# A Minibinder Against a Ubiquitin-like Domain-Containing Protein

Target, from *Candidatus* Kentron sp. TC: MANEEIKVTLVVPPNDQHIEIELDNSFRPGEIINNLIQEDILPSIQEGYRLAIKGGNELMDRPISEQGVIVGSVLRVLPNTDAGAGLWLIFELFV

Starting binder, 86 residues: SEERLRRDATELVMEVIERDPAFRSIPGGARLVIMARQVGDRIDIHANLINPRDGNHYVALDAIAIREGGRFRIVSKRVRDIRLPQ

Modelled complex:
């Protein structure tokens, strides 16, 4: 059906920054992630990232509108882990 | 070990913050968030120094460090001043 722009909130590592953006609801998770990397909002990492609905399921490689993402949804961007590589350690301190 | 990685990554990031003038735009008392991973003799680092007066303003460091002579040395880095819309 016709594509629609929806306003969602992304929670982006490493500092869990909340970013409101408008997305085409036909976008797949990979397209959203690639746009964030191209805009220098998200650092490029070898293992890549995945999206999940906050408090819900990880999104599969399908349009986000087909997976319960609606206006006002909150999505988390999560770094992937590699079974053969070390895990990402995220921590904070004050300078 | 996790403790050692935390220490090594922090030392590397702090060396950059002290020397790179881009970080001078961030007032004291700032939150520094570090995302680090070690694979063998390589540490990959992504760190944000966040303006305590404006959380949409931070200076981002992406770095790669390699172990040489028992210490890690940064061999690649990129520093960016980032301002997100509200």
């Amino acid at each position: 059906m016709a594509n629609e722009e929806i306003k969602v909130t992304l929670v982006v590592p490493p500092n869990d920054q909340h970013i409101e953006i408008e997305l085409d609801n036909s976008f797949r998770p990979g397209e959203i992630i690639n746009n964030l990397i191209q805009e220098d909002i998200l650092p490029s990492i070898q293992e890549g990232y995945r999206l999940a609905i906050k408090g819900g399921n990880e999104l599969m490689d399908r349009p986000i509108s087909e997976q319960g993402v609606i206006v006002g949804s909150v999505l988390r961007v999560l770094p992937n882990t590699d079974a053969g590589a070390g895990l990402w350690l995220i921590f904070e301190l004050f300078v | 070990s996790e403790e050692r990685l935390r220490r090594d990554a922090t030392e590397l990031v702090m060396e950059v913050i002290e020397r790179d003038p881009a970080f001078r735009s961030i007032p004291g008392g700032a939150r520094l968030v570090i995302m680090a991973r070690q694979v063998g003799d390589r540490i990959d680092i992504h760190a944000n120094l966040i303006n305590p007066r404006d959380g949409n303003h931070y200076v981002a460091l992406d770095a790669i460090a390699i172990r040489e002579g028992g210490r890690f040395r940064i061999v690649s880095k990129r520093v960016r001043d980032i301002r997100l819309p509200q």

The site had two parts. The target's C-terminal strand, through Leu89, Phe91, Leu93 and Val95, formed backbone hydrogen bonds with the binder's first strand, while the binder's first helix covered several of those side chains. Alongside, the binder's sheet met target Trp88 and a surface including Pro14, Asn15, Gln17 and Asp40.

All structures and binding changes described here were predicted by computation, not observed in experiments. Each design was made from, and compared with, the best one so far, called the reference.

## The paired strands and their surroundings

The first mutation, p.Asp44Glu, lengthened an acidic side chain in the binder's second strand that lay against target Trp88. The variant was predicted to bind better and became the reference. Glu44 still met Trp88, while binder Met35 lost contact with target Ile45. The extra methylene may have fitted the indole ring more comfortably.

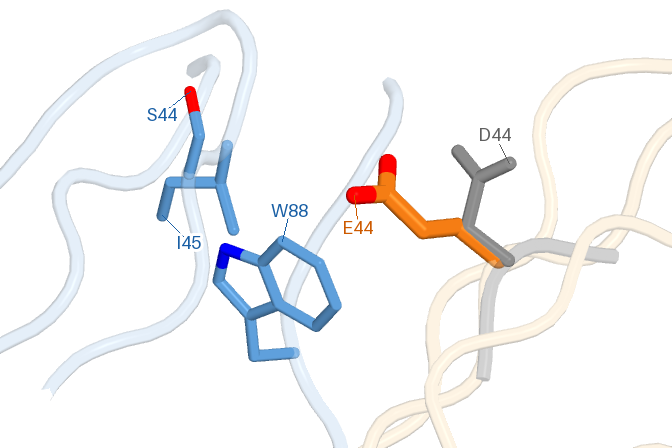
The p.Asp44Glu site, with the old side chain gray, the new one orange, and target Ser44, Ile45 and Trp88 blue. Here and below, any dashes link polar atoms that lie close in one sampled model; only those that persist from model to model count as bonds in the text.

In p.Leu49Tyr + p.Gly55Pro, the second-strand leucine had touched target Val95, and the loop glycine's backbone had hydrogen-bonded to target Gln17. There was reason to expect neither stronger nor weaker binding, so the reference stood. Both new residues preserved those interactions, which probably mattered more than the small shifts elsewhere.

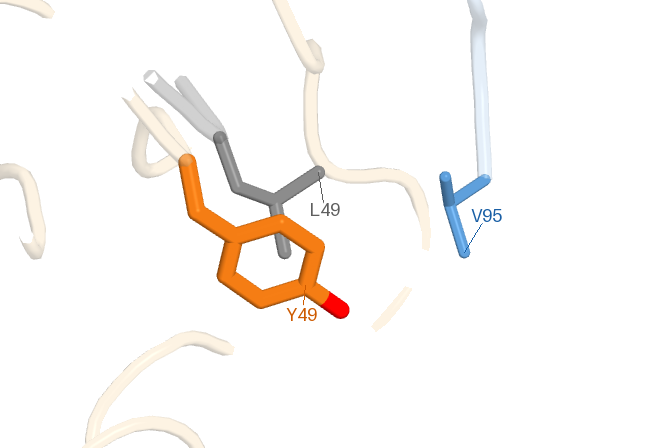
The p.Leu49Tyr mutation beside target Val95.

Next came p.Ala30Gly + p.Leu49Tyr, at positions that both met target Val95, the first-strand alanine through a backbone hydrogen bond. Predicted binding held, and neither mutation was kept. Both contacts survived, as was reasonable for a main-chain bond that needed no side chain and a tyrosine that still offered a nonpolar face.

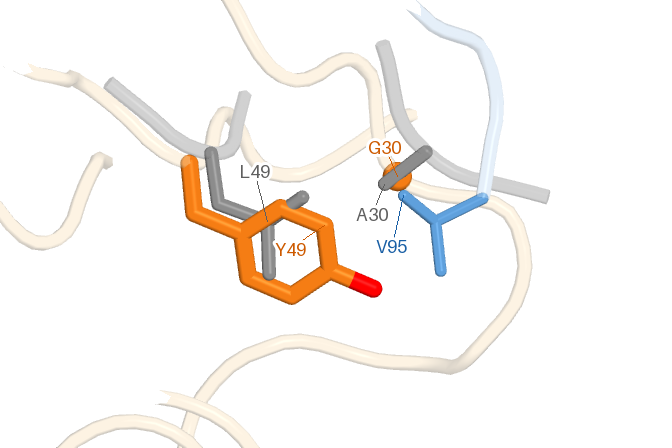
The p.Ala30Gly + p.Leu49Tyr mutations with target Val95.

The design p.Ala22Ile + p.Gly55Pro combined the loop mutation near target Gln17 with one in the second helix, where alanine had no lasting target contact. Modelled affinity remained about that of the reference, which stayed in place. Ile22 found no partner on the target either, and Pro55 kept the backbone bond.

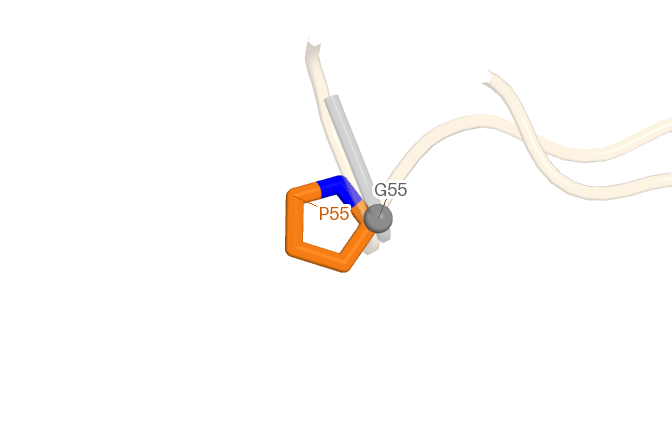
The p.Gly55Pro site, with no target residue near enough to draw.

With p.Val33Asn, a polar amide replaced a first-strand valine that rested on target Pro14 and Asn15. Predicted binding strength was lower than for the reference. Asn33 kept both neighbours and reached target Glu92, but binder Asn48 lost its hydrogen bond to Asn15. That loss, together with asparagine's weaker preference for strands, plausibly explained the decline.

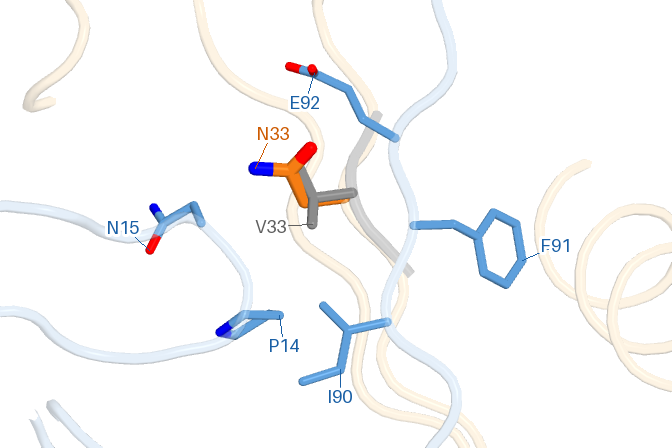
The p.Val33Asn mutation among target Pro14, Asn15 and Glu92.

Further along that strand, p.Arg37Trp replaced an arginine that formed a salt bridge with target Glu47 and touched Gly86 and Trp88. The variant was predicted to bind about equally well and was not adopted. Trp37 lay against target Gln46, Glu47 and Trp88, and binder Gln38 gained a backbone bond to target Leu87. These gains may have offset losing the salt bridge and the contacts of binder Glu44 and His46 with Trp88.

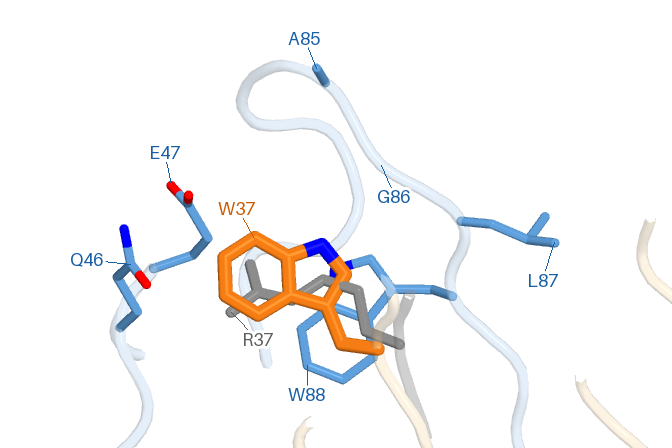
The p.Arg37Trp mutation with target Gln46, Glu47, Leu87 and Trp88.

In the first helix, p.Arg6Lys exchanged a basic residue that leaned on target Phe91. The calculation gave reason to expect little change in binding, and arginine was retained. Lysine reached the same ring, suggesting that either long side chain could cover it.

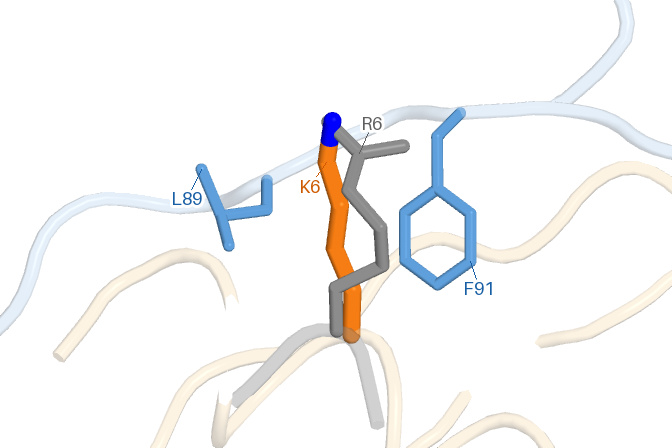
The p.Arg6Lys mutation beside target Leu89 and Phe91.

## The sheet facing the target's loops

The mutation p.Tyr58Leu removed a third-strand ring that only grazed target Asn15, Gln17 and Ile41. Predicted binding worsened greatly. Leu58 made no persistent target contact, and at target Val95 both the backbone bond from binder Gly29 and the contact from Met14 disappeared. The tyrosine may have helped to seat the whole binder, a role its light contacts understated.

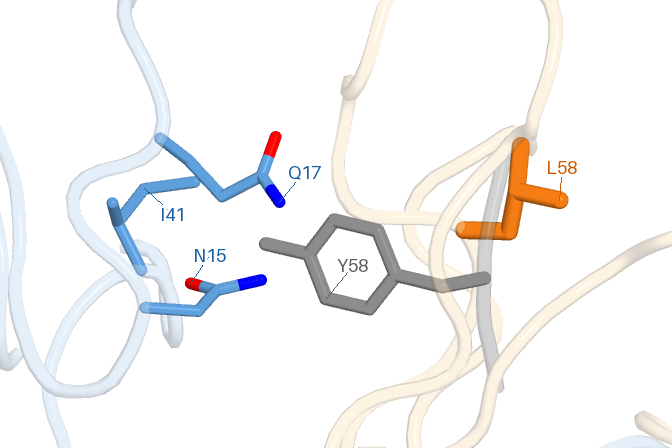
The p.Tyr58Leu mutation with target Asn15, Gln17 and Ile41.

Taken alone, p.Gly55Pro altered the loop position whose backbone bonded to target Gln17. Computed affinity was essentially retained, and the reference did not change. The bond persisted, so the loop apparently accommodated the more rigid residue.

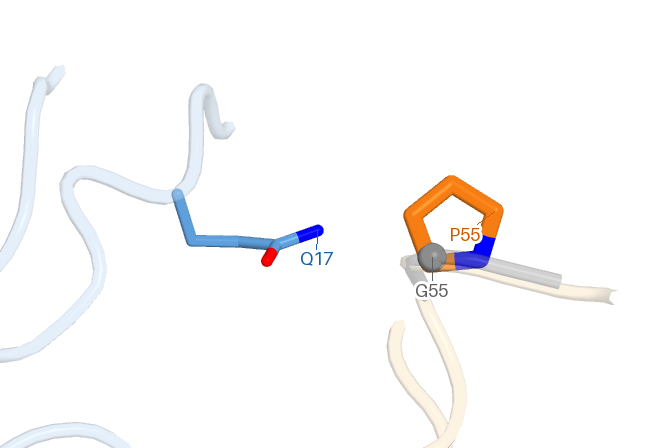
The p.Gly55Pro mutation near target Gln17.

In the second strand, p.Ile50Tyr enlarged a side chain that sat against target Asn15. Modelled binding strength fell far below that of the reference. Tyr50 formed its own hydrogen bond to Asn15, but the bonds from binder Asn48 to Asn15 and from binder Asn56 to target Gln17 were lost. The bulky ring probably disrupted a polar network worth more than the bond it added.

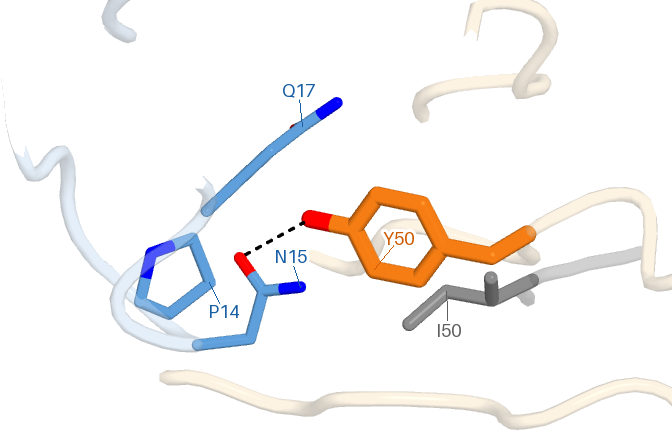
The p.Ile50Tyr mutation with target Pro14, Asn15 and Gln17.

The design p.Asp62Leu removed a third-strand charge that lay in glancing contact with target Pro43. This variant was predicted to bind much worse. Leucine engaged Pro43 no better, binder Arg80 lost its hydrogen bond to the backbone of target Asp40, and binder His46 and Asn48 parted from target Ile45 and Pro14, respectively. The aspartate may have oriented neighbouring binder side chains in a way leucine could not.

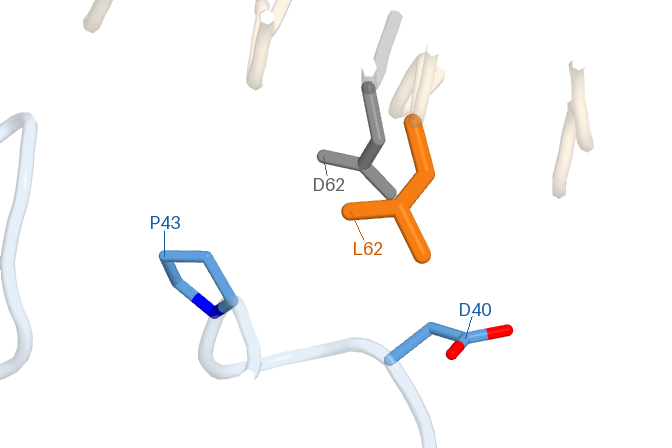
The p.Asp62Leu mutation near target Asp40 and Pro43.

In p.Gly55Pro + p.Val79Ala, the loop mutation by target Gln17 accompanied the shortening of a fourth-strand valine that had no regular target contact. There was reason to expect stronger binding, and both mutations joined p.Asp44Glu in the reference. Pro55 kept its backbone bond, Ala79 stayed off the target, and binder Leu49 left target Val95. Since proline alone had been neutral, Ala79 seemed to contribute, by itself or with Pro55, but the contacts did not show how.

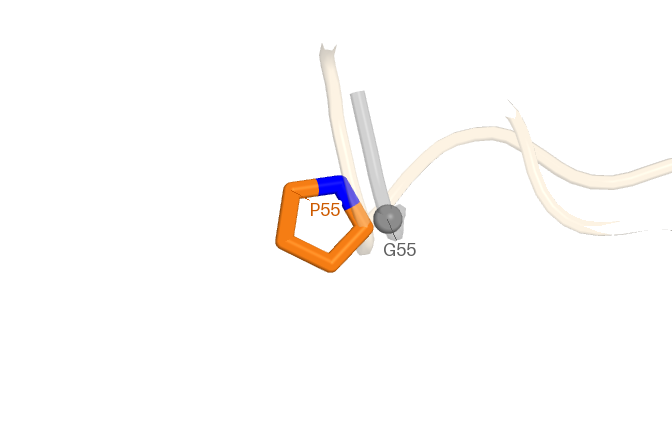
The p.Gly55Pro site in this design, with no target residue close enough to show.

The mutation p.Val33Gln placed a longer amide at the first-strand position facing target Pro14 and Asn15. As a predicted consequence, binding worsened sharply. Gln33 hydrogen-bonded to target Glu92 and the Asn15 backbone, yet it left Pro14, and binder Asn48 again lost its bond to Asn15. Both amides tried here thus disturbed the same interaction, suggesting that compact, nonpolar valine better suited this space.

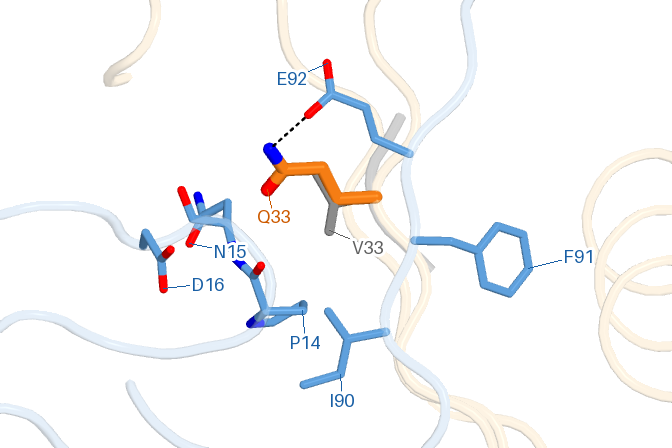
The p.Val33Gln mutation among target Pro14, Asn15 and Glu92.

## In and around the first helix and strand

With p.Asp20Glu, an acidic residue was lengthened in the loop after the first helix, where it had no sustained target contact. Predicted affinity stayed near that of the reference, which was kept. Glutamate also remained clear of the target, consistent with a conservative change outside the interface.

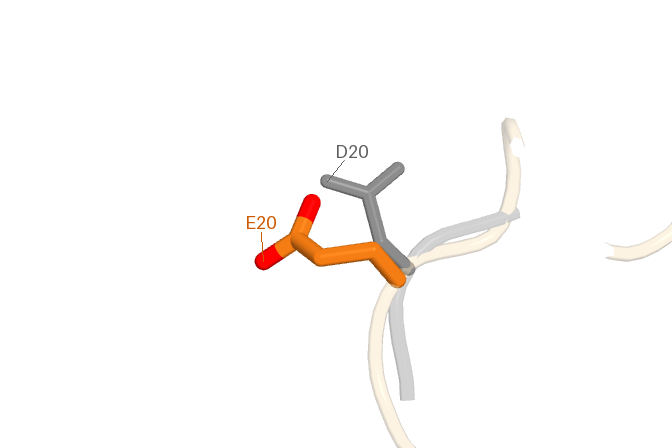
The p.Asp20Glu site, with no target residue within drawing range.

The design p.Met35Gly deleted a first-strand side chain nestled among target Pro14, Trp88 and Ile90. Computed binding strength was far lower than for the reference. Glycine only brushed the target strand, binder Val33 and Asn48 lost target Pro14, and binder Ile50 lost target Asn15. New contacts from binder Ile34 and His46 apparently could not make up for the missing hydrophobic bulk, and glycine may also have loosened the strand.

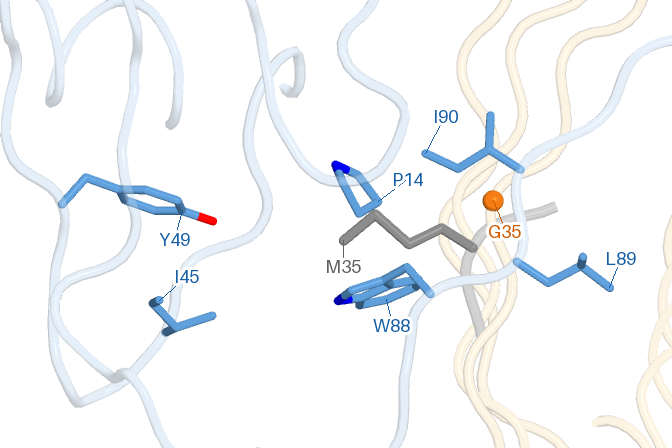
The p.Met35Gly mutation with target Pro14, Trp88, Leu89 and Ile90.

In the first helix, p.Val13Ala trimmed a valine that made no consistent contact with the target. The variant was predicted to bind better and became the reference. Ala13 had no steady target partner either, but binder Met35 now reached target Pro79. Alanine's preference for helices, or a subtle repacking, might have helped; any such effect was indirect.

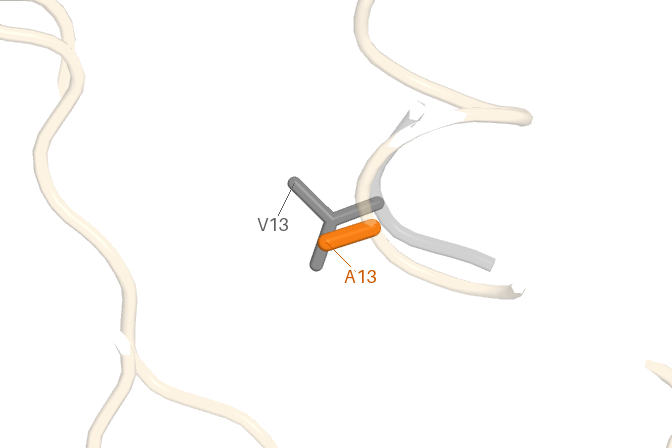
The p.Val13Ala site, with no target residue near enough to appear.

One helical turn away, p.Ala9Arg put a long, charged side chain where alanine had lightly touched target Phe91. There was reason to expect weaker binding, and the reference stood. Arg9 settled against Phe91 while binder Arg6 lost it. Binder Glu2 moved from target Leu89 to Leu87, and binder Ile17 replaced Met14 at target Val95, suggesting that the added bulk shifted the helix.

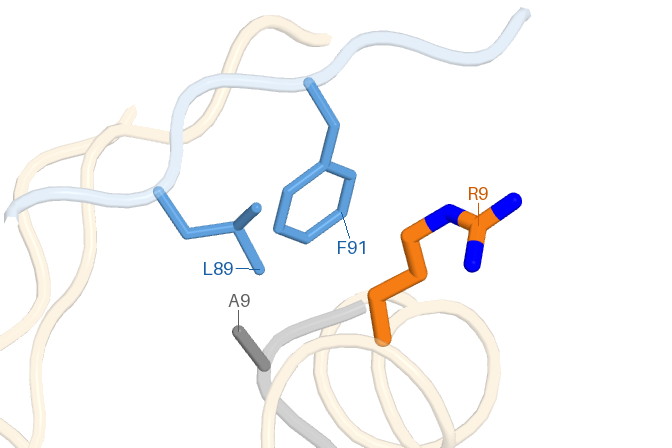
The p.Ala9Arg mutation beside target Leu89 and Phe91, with the old binder laid onto the new pose.

## The interface as a whole

The best design carried p.Val13Ala + p.Asp44Glu + p.Gly55Pro + p.Val79Ala. It was predicted to bind far better than the starting binder, and its interface was modelled with confidence.

Final binder: SEERLRRDATELAMEVIERDPAFRSIPGGARLVIMARQVGDRIEIHANLINPRDPNHYVALDAIAIREGGRFRIVSKRARDIRLPQ

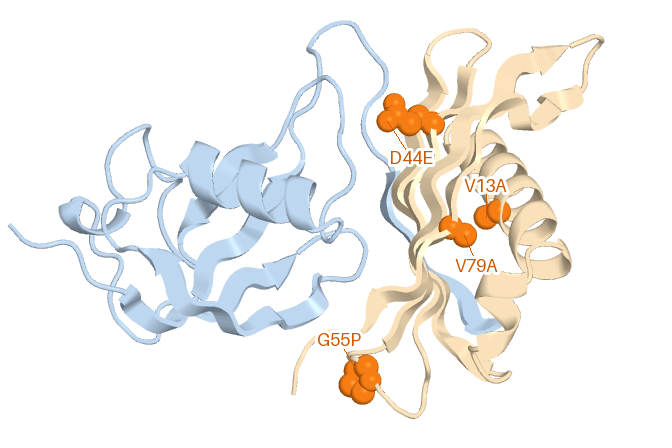
The final complex, with the target pale blue, the binder pale orange, and side chains that differ from the start as orange spheres.

The predictions favored a binder that paired the backbone of residues 29 to 36 with the target's C-terminal strand and covered its hydrophobic side chains. On the binder, they favored a substantial nonpolar side chain at 35, compact hydrophobic ones at 33 and 50, and tyrosine over leucine at 58. They also preferred glutamate at 44 against target Trp88, aspartate at 62, and an undisturbed hydrogen bond from Asn48 to target Asn15. Small residues suited binder positions 9 and 13, as did alanine at 79 in company with Pro55, while positions 6, 20 and 37 tolerated the replacements tried.

The predictions disfavored amides at binder position 33, glycine at 35, added bulk at 9 or 50, and leucine at 58 or 62. New hydrogen bonds brought no predicted benefit where they came at the expense of the existing one to target Asn15.